# Substitutions in a minibinder against an MmgE/PrpD family protein

The target was an MmgE/PrpD family protein.

Target sequence: MQAAKDPKGLIRESYAIEGITESECRSVFLDWALSLGPQDDVMAALRGLIAAHAVAAPDHPMSGVLRDALAHPATPMRRGGRRARLGYTD

Starting binder sequence: QHHMSRKELNKQIKKTNKMMAKFLKKIEKIAEEAGEGPEEVLSEQMLKLYEEAIEVLLEYYPGMSLSEIIEYLLAQ

Predicted structure:
């Protein structure tokens, strides 16, 4: 496995911040995913982060975020409900 | 140890929110130019990121619609 790709170090730093929330970890994860270049394989990079961080700290909120991102490509519940979820009136 | 502070995290999250707003606006433009919805023009992986960004922004800015959030963030 190649060294984990974490260009800004934000995934690493999320494990060091006391009291970081799942919501904050989701924001950090998105920053990471959107910062990857067009040649990067997001799923391969994600597996690298899991090996580097989530195995050692399985209960950390970021570890849950990383595993959820890997595990949920296949079952979007989008039939008919997508427009309501966009929240035009909230 | 080398650690980011809570203050630095807050600043980074503000930058990330603006990046997410730019990402969503770009997808809307691509979809509009194609005459289709975002789900028609995105790979499954990118669609997941698109949907996650919407969810994160709506949670972070309760009481605002997505269009209000995007306009607010892009004006920053």

All structures and binding outcomes here were computed predictions, and none was measured experimentally.

## 1. E44G/E52Q/E55D

In the binder's second helix, E52 and E55 formed salt bridges with target R26, E52 also lay against target L30, and E44 grazed target P73 and A74. Computed binding stayed about level. Q52 kept the L30 contact, but both bridges disappeared. Binder R6 gained hydrogen bonds to the backbone of target E18 and G19, which may have offset the loss.

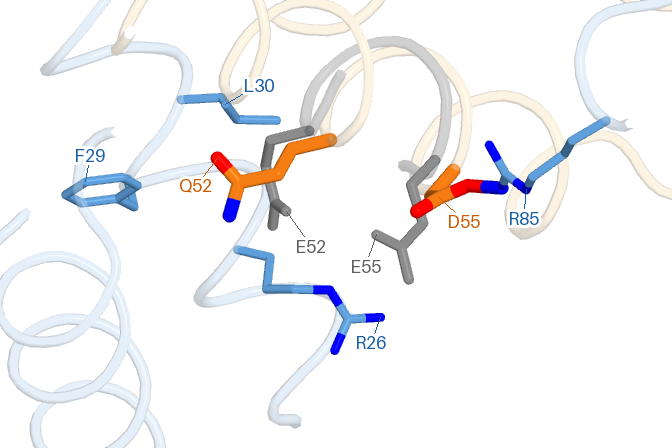
E52Q and E55D near target R26 and L30, with old side chains in gray, new ones in orange and target residues in blue. Here and below, any dashes link polar atoms that lie close in one sampled model; the description keeps to bonds found in a majority of the models.

## 2. E44S/L58K

Binder E44 sat at the fringe of the interface, and L58, further along the second helix, had no lasting target contact. Computed binding hardly moved. The pose shifted, with S44 brushing target A74 and P76 and K58 remaining free, so neither position appeared to contribute much.

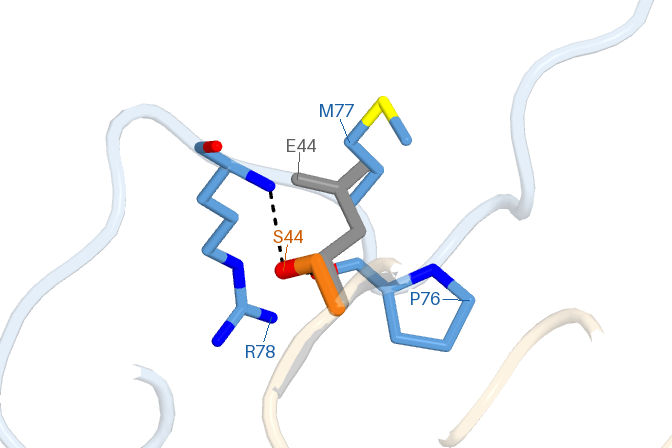
E44S near target P76, M77 and R78, with the old binder overlaid on the new pose.

## 3. K48H/L58I

Binder K48 rested on target H72 and P73 and hydrogen-bonded to the H72 backbone, while binder L58 had no partner. Replacing both left computed binding essentially unchanged. H48 only skimmed H72, I58 stayed free, and binder R6 gained the same backbone bonds as in mutant 1. The lysine's hydrogen bond seemed dispensable.

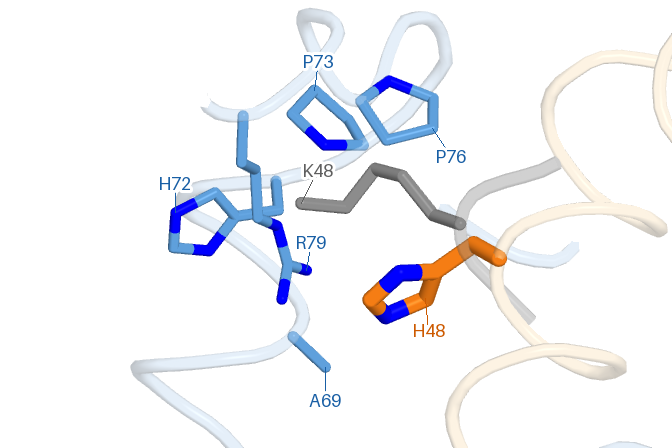
K48H beside target A69, H72 and P73.

## 4. M4Y/E51D

M4, in the binder's N-terminal loop, touched target L10 and E13 and made a backbone hydrogen bond to E13. Binder E51 had no steady partner. Computed binding went down. Y4 kept those contacts and added target I17, and D51 grazed target M77, but binder H3 left target A16. The stiff ring may have unsettled the loop, although the contacts gave no clear explanation.

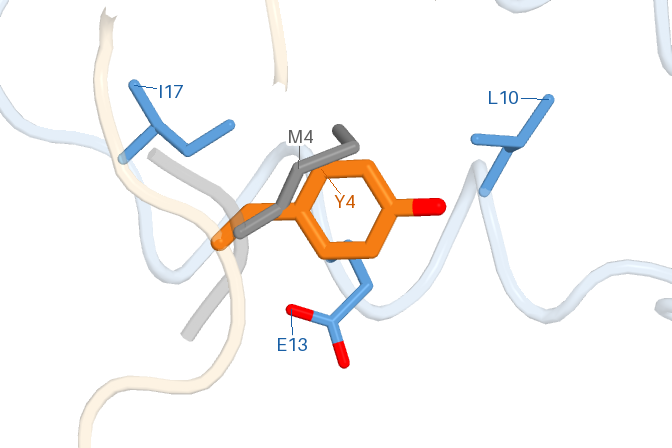
M4Y among target L10, E13 and I17.

## 5. I13D/E51W/L58V

I13, in the binder's first helix, lay against target E24 and S27, whereas binder E51 and L58 made no stable contacts. Computed binding went down sharply, and the binder could not be placed reliably. I13D was the likeliest cause, since it put a negative charge beside E24 where a hydrophobic group had been, but it was not tested alone.

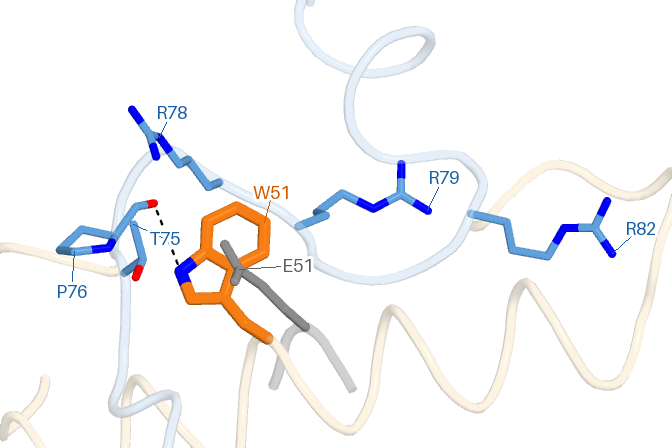
E51W near target P76, R78 and R79.

## 6. L9Y/E44F/E51K

Binder L9, in the first helix, nestled against target I17 and I20, while binder E44 and E51 were peripheral. This mutant sent computed binding far down and left no trustworthy pose. Tyrosine may have been too large or too polar for the patch formed by the isoleucines, though the loss of both glutamates could also have mattered.

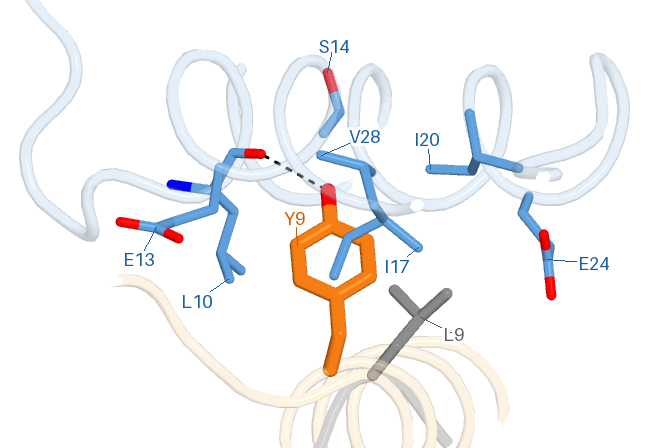
L9Y among target L10, I17, I20 and E24.

## 7. H3K/F23I/Q45L

Binder H3 touched target A16, binder F23 covered target L34, and binder Q45 met target V42. Computed binding went down steeply. With no dependable pose, the new contacts could not be read. A smaller, β-branched isoleucine might have failed to cover L34, but the effects of the substitutions could not be separated.

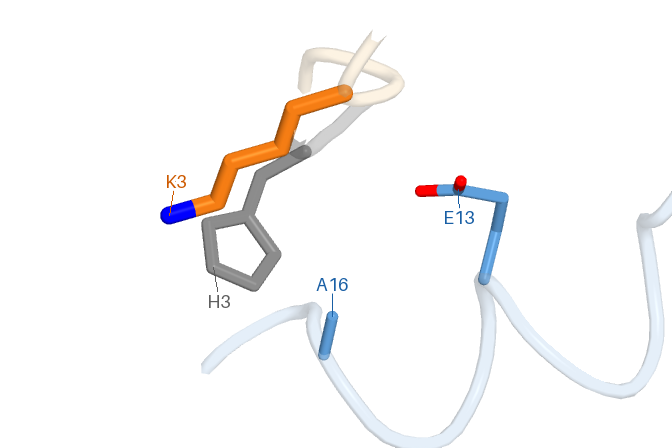
H3K beside target E13 and A16.

## 8. L9A/Q12S/E39Q

Binder L9 contacted target I17 and I20, and binder Q12 touched target L10 while hydrogen-bonding to target D31. E39, in a binder loop, grazed target R82. Computed binding went a long way down, and the binder's position became uncertain. Alanine and serine were probably too short to preserve the first helix's packing and hydrogen bond.

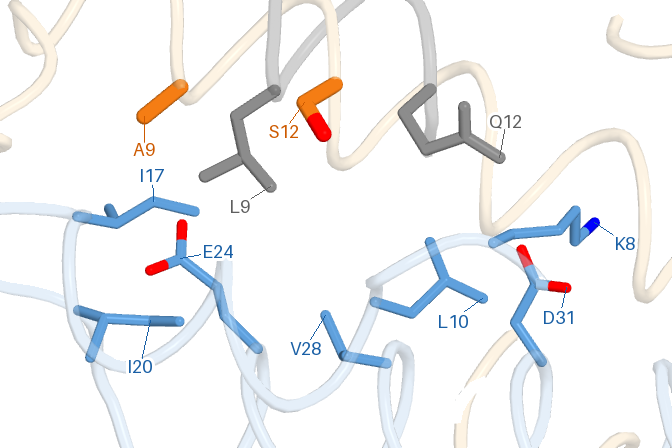
L9A and Q12S facing target L10, I17, I20 and D31.

## 9. T16H/K48H/V56A

Binder T16 hydrogen-bonded to target D31, binder K48 lay on target H72 and P73, and binder V56 pressed against target R26 and L30. Computed binding went down heavily, and no reliable complex emerged. K48H had been tolerated in mutant 3, so suspicion fell on crowding by H16, a gap left by A56, or both.

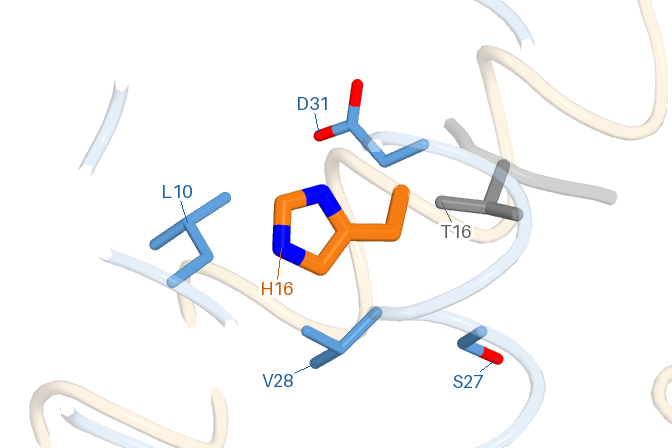
T16H near target S27, V28 and D31.

## 10. M20H/E59S

M20, in the binder's first helix, rested on target L30, and E59, in its second, formed a salt bridge with target R26. Computed binding went down. In a shifted pose, H20 touched target L30 and D31 and hydrogen-bonded to the target S27 backbone, while S59 merely brushed target S23. Binder Q12 lost its bond to D31, and binder M19 left target L34. New polar contacts apparently did not repay the lost bridge and disturbed packing.

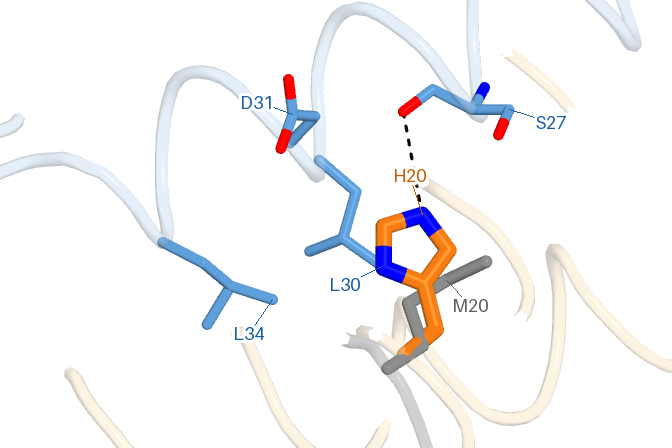
M20H among target S27, L30, D31 and L34.

## 11. M4Q/A53E

Binder M4 lay against target L10 and E13, and A53, in the binder's second helix, just reached target L30. Computed binding went far down, leaving no credible pose. Burying a glutamate beside L30 would plausibly be costly, and glutamine may also have weakened the loop's hydrophobic contact.

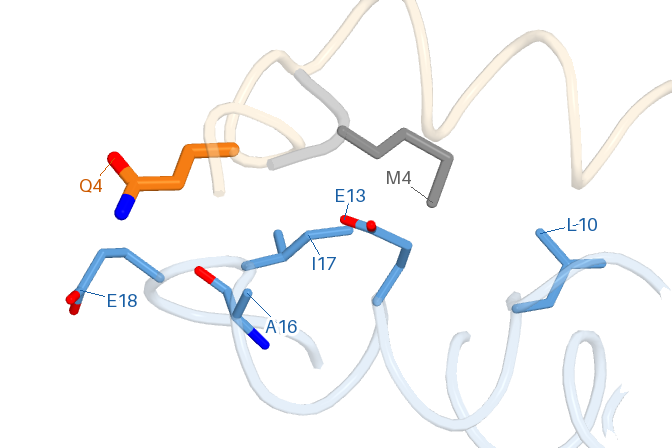
M4Q near target L10, E13 and I17, with the mutant overlaid on the earlier design's pose.

## 12. M4L/K48L/E51W

This mutant replaced binder M4 (on target L10 and E13), binder K48 (on target H72 and P73) and the unengaged binder E51. Computed binding held roughly steady. The pose shifted, and L4 kept the backbone bond to E13 while trading L10 for target I17. L48 made only glancing contacts, and W51 settled on target P76. Leucine seemed an adequate substitute for methionine, and the tolerance of E51W strengthened the case against I13D in mutant 5.

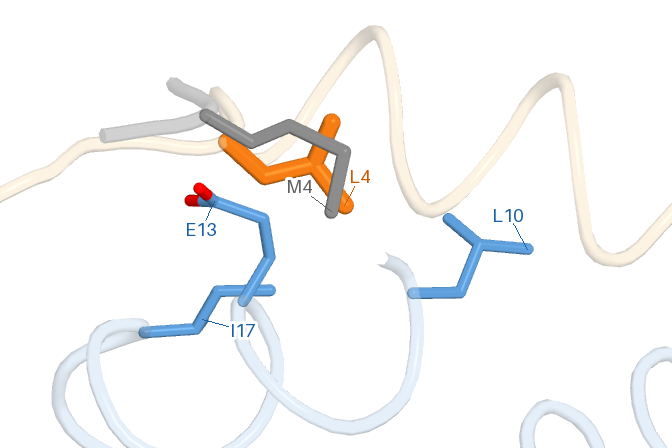
M4L beside target L10, E13 and I17.

## 13. M4V/E51K

Binder M4, with its packing on target L10 and backbone bond to target E13, was changed together with the free binder E51. Computed binding went down. V4 touched target E13 and I17 in a shifted pose but lacked the backbone bond, and K51 found no partner. Binder Q12 lost its bond to target D31, and binder H3 left target A16, as in mutant 4. Valine may have fitted the loop poorly, although the charge reversal could not be excluded.

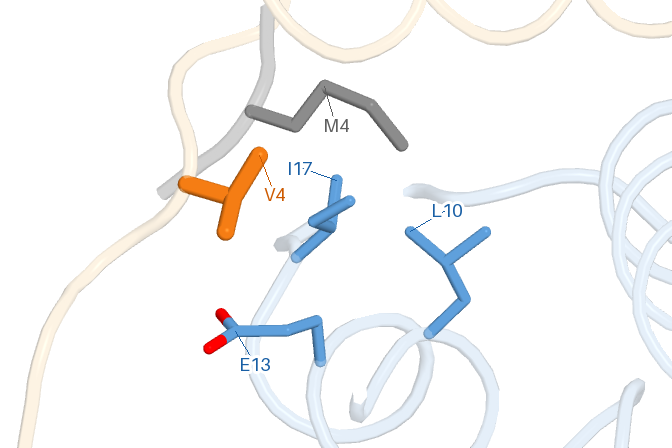
M4V beside target L10, E13 and I17.

## 14. S43G/E44P/K48H

Binder S43, in the loop before the second helix, had no steady contact. Binder E44 grazed target P73 and A74, and binder K48 bonded to the target H72 backbone. Computed binding went up, and this mutant replaced the starting sequence as the working design.

P44 sat against A74, G43 stayed free, H48 skimmed H72, and binder R6 bonded to the backbone of target E18 and G19. K48H and those R6 bonds had brought no gain in mutant 3, which pointed toward the other substitutions. A flexible glycine followed by proline, which suits a helix's first turn, may have helped seat the helix.

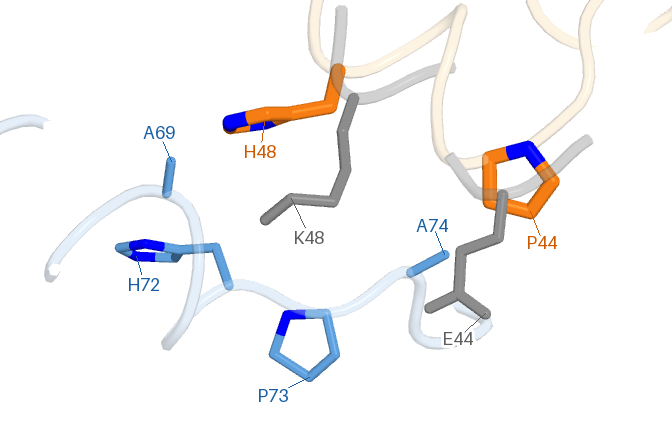
K48H and E44P near target H72, P73 and A74.

## 15. E39W/E52I

In the new working design, binder E39 formed a salt bridge with target R82, and binder E52 bridged to target R26 while touching target L30. Computed binding was about the same. W39 grazed target R79, I52 met target F29, and binder E59 gained a hydrogen bond to target S23. Hydrophobic contact with F29 may have helped balance the lost bridges.

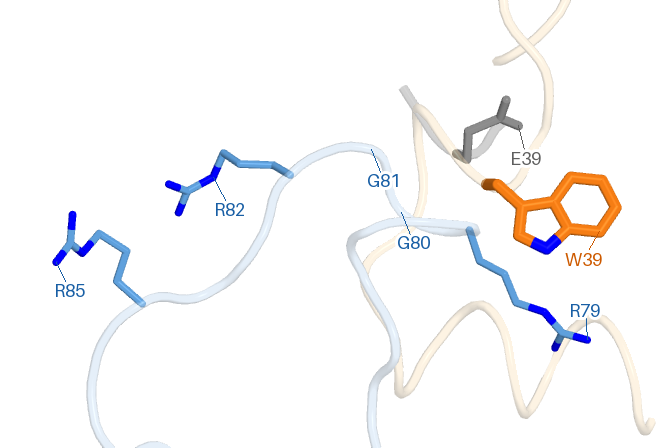
E39W near target R79, R82 and R85.

## 16. L47I/E55H/E59Q

Binder E55 and E59 both formed salt bridges with target R26, and binder L47 lightly touched target R85. Computed binding went down by a wide margin. H55 still lay against R26 and Q59 grazed it, but neither bridged, and I47 brushed target T75. Binder E39 also lost its bridge to target R82, and binder P44 left target A74. Reduced negative charge around R26 was a plausible cause. Mutant 1 had lost bridges there harmlessly, but had kept acids at positions 55 and 59.

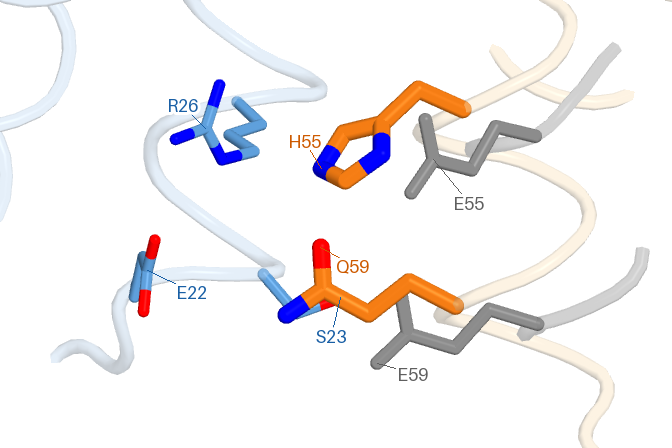
E59Q and E55H facing target E22, S23 and R26.

## 17. R6K/Q45F

R6, in the binder's first helix, formed a salt bridge with target E24 and bonded to the backbone of target E18 and G19. Binder Q45, early in the second helix, touched target M43 and A74. Computed binding went up strongly, and the mutant became the working design.

K6 kept the E24 bridge, and F45 settled among target F29, V42 and H72. Binder L49 gained contacts with target F29 and L30, and binder H48 with target A69. The aromatic ring probably filled a largely hydrophobic pocket better than glutamine could. That would have outweighed the loss of the salt bridges from binder E39 and E59, although this mutant alone did not separate the substitutions.

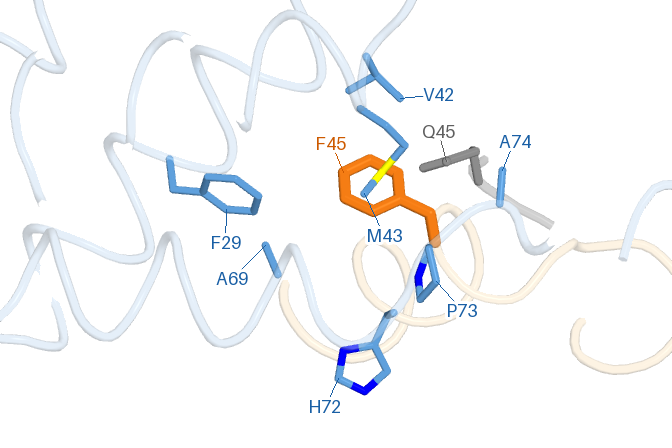
Q45F among target F29, V42, M43, A69 and H72.

## 18. K6R/G43S/P44E

These substitutions restored starting residues. Binder K6 had bridged to target E24, binder G43 had grazed target T89 and D90, and binder P44 had rested on target P73. Computed binding showed no clear change, and the working design was kept. R6 retained the bridge and bonded to the target E18 backbone, S43 was free, and E44 brushed target H72 and P73. Only Q45F and the previously neutral K48H distinguished this mutant from the start, which suggested that F45 supplied most of the gain.

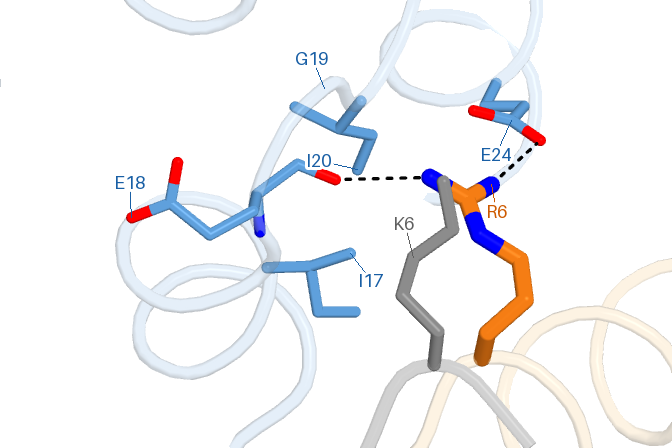
K6R near target E18, G19 and E24.

## 19. F23L/E40H/V56I

Binder F23 covered target L34, binder loop residue E40 grazed target R83, and binder V56 lay against target R26 and L30. Computed binding went down. L23 scarcely reached L34, H40 had no partner, and I56 kept the valine's contacts. Binder M19 lost target D31, and binder L49 lost target F29. Poorer coverage of L34 would also fit mutant 7, though neither mutant changed F23 alone.

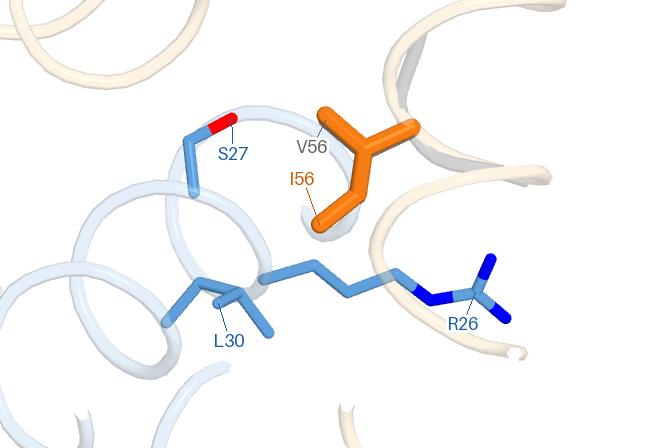
V56I near target R26, S27 and L30, with the old binder overlaid on the new pose.

## Final design

The best design was mutant 17, which carried R6K/S43G/E44P/Q45F/K48H relative to the start. Its computed binding was far higher than that of the starting binder, and its interface was predicted with confidence.

Final binder sequence: QHHMSKKELNKQIKKTNKMMAKFLKKIEKIAEEAGEGPEEVLGPFMLHLYEEAIEVLLEYYPGMSLSEIIEYLLAQ

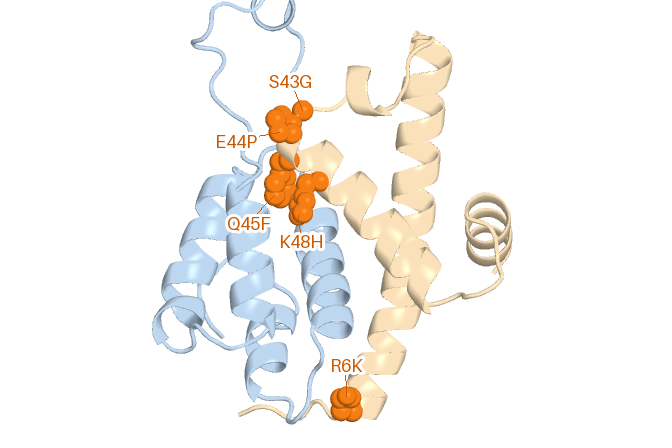
The whole final complex, with the target in pale blue, the binder in pale orange and side chains that differ from the start as orange spheres.

## What the predictions favored

The predictions favored hydrophobic coverage of target F29, L30, A33, L34 and V42. The best-supported gain came with phenylalanine at binder position 45, between target F29, V42 and H72. Binder M19, M20, F23, L49, A53 and V56 completed this surface, with a large ring apparently preferred at 23 and a small nonpolar residue sufficient at 53.

Toward the binder's N-terminus, they favored methionine or leucine at 4, arginine or lysine at 6 to pair with target E24, and aliphatic residues at 9 and 13. Binder Q12 and T16 supplied hydrogen bonds to target D31. On the second helix, some negative charge among positions 52, 55 and 59 suited target R26, although no single bridge appeared essential. Binder positions 43, 44, 48 and 58 accepted varied side chains.

The changes to avoid were less certain, because each came with other substitutions. Computed binding went down in mutants that put an acid at binder position 13 or 53, resized L9, shortened Q12, F23 or V56, placed histidine at 16 or 20, used tyrosine, valine or glutamine at 4, or removed the acids at 55 and 59 together.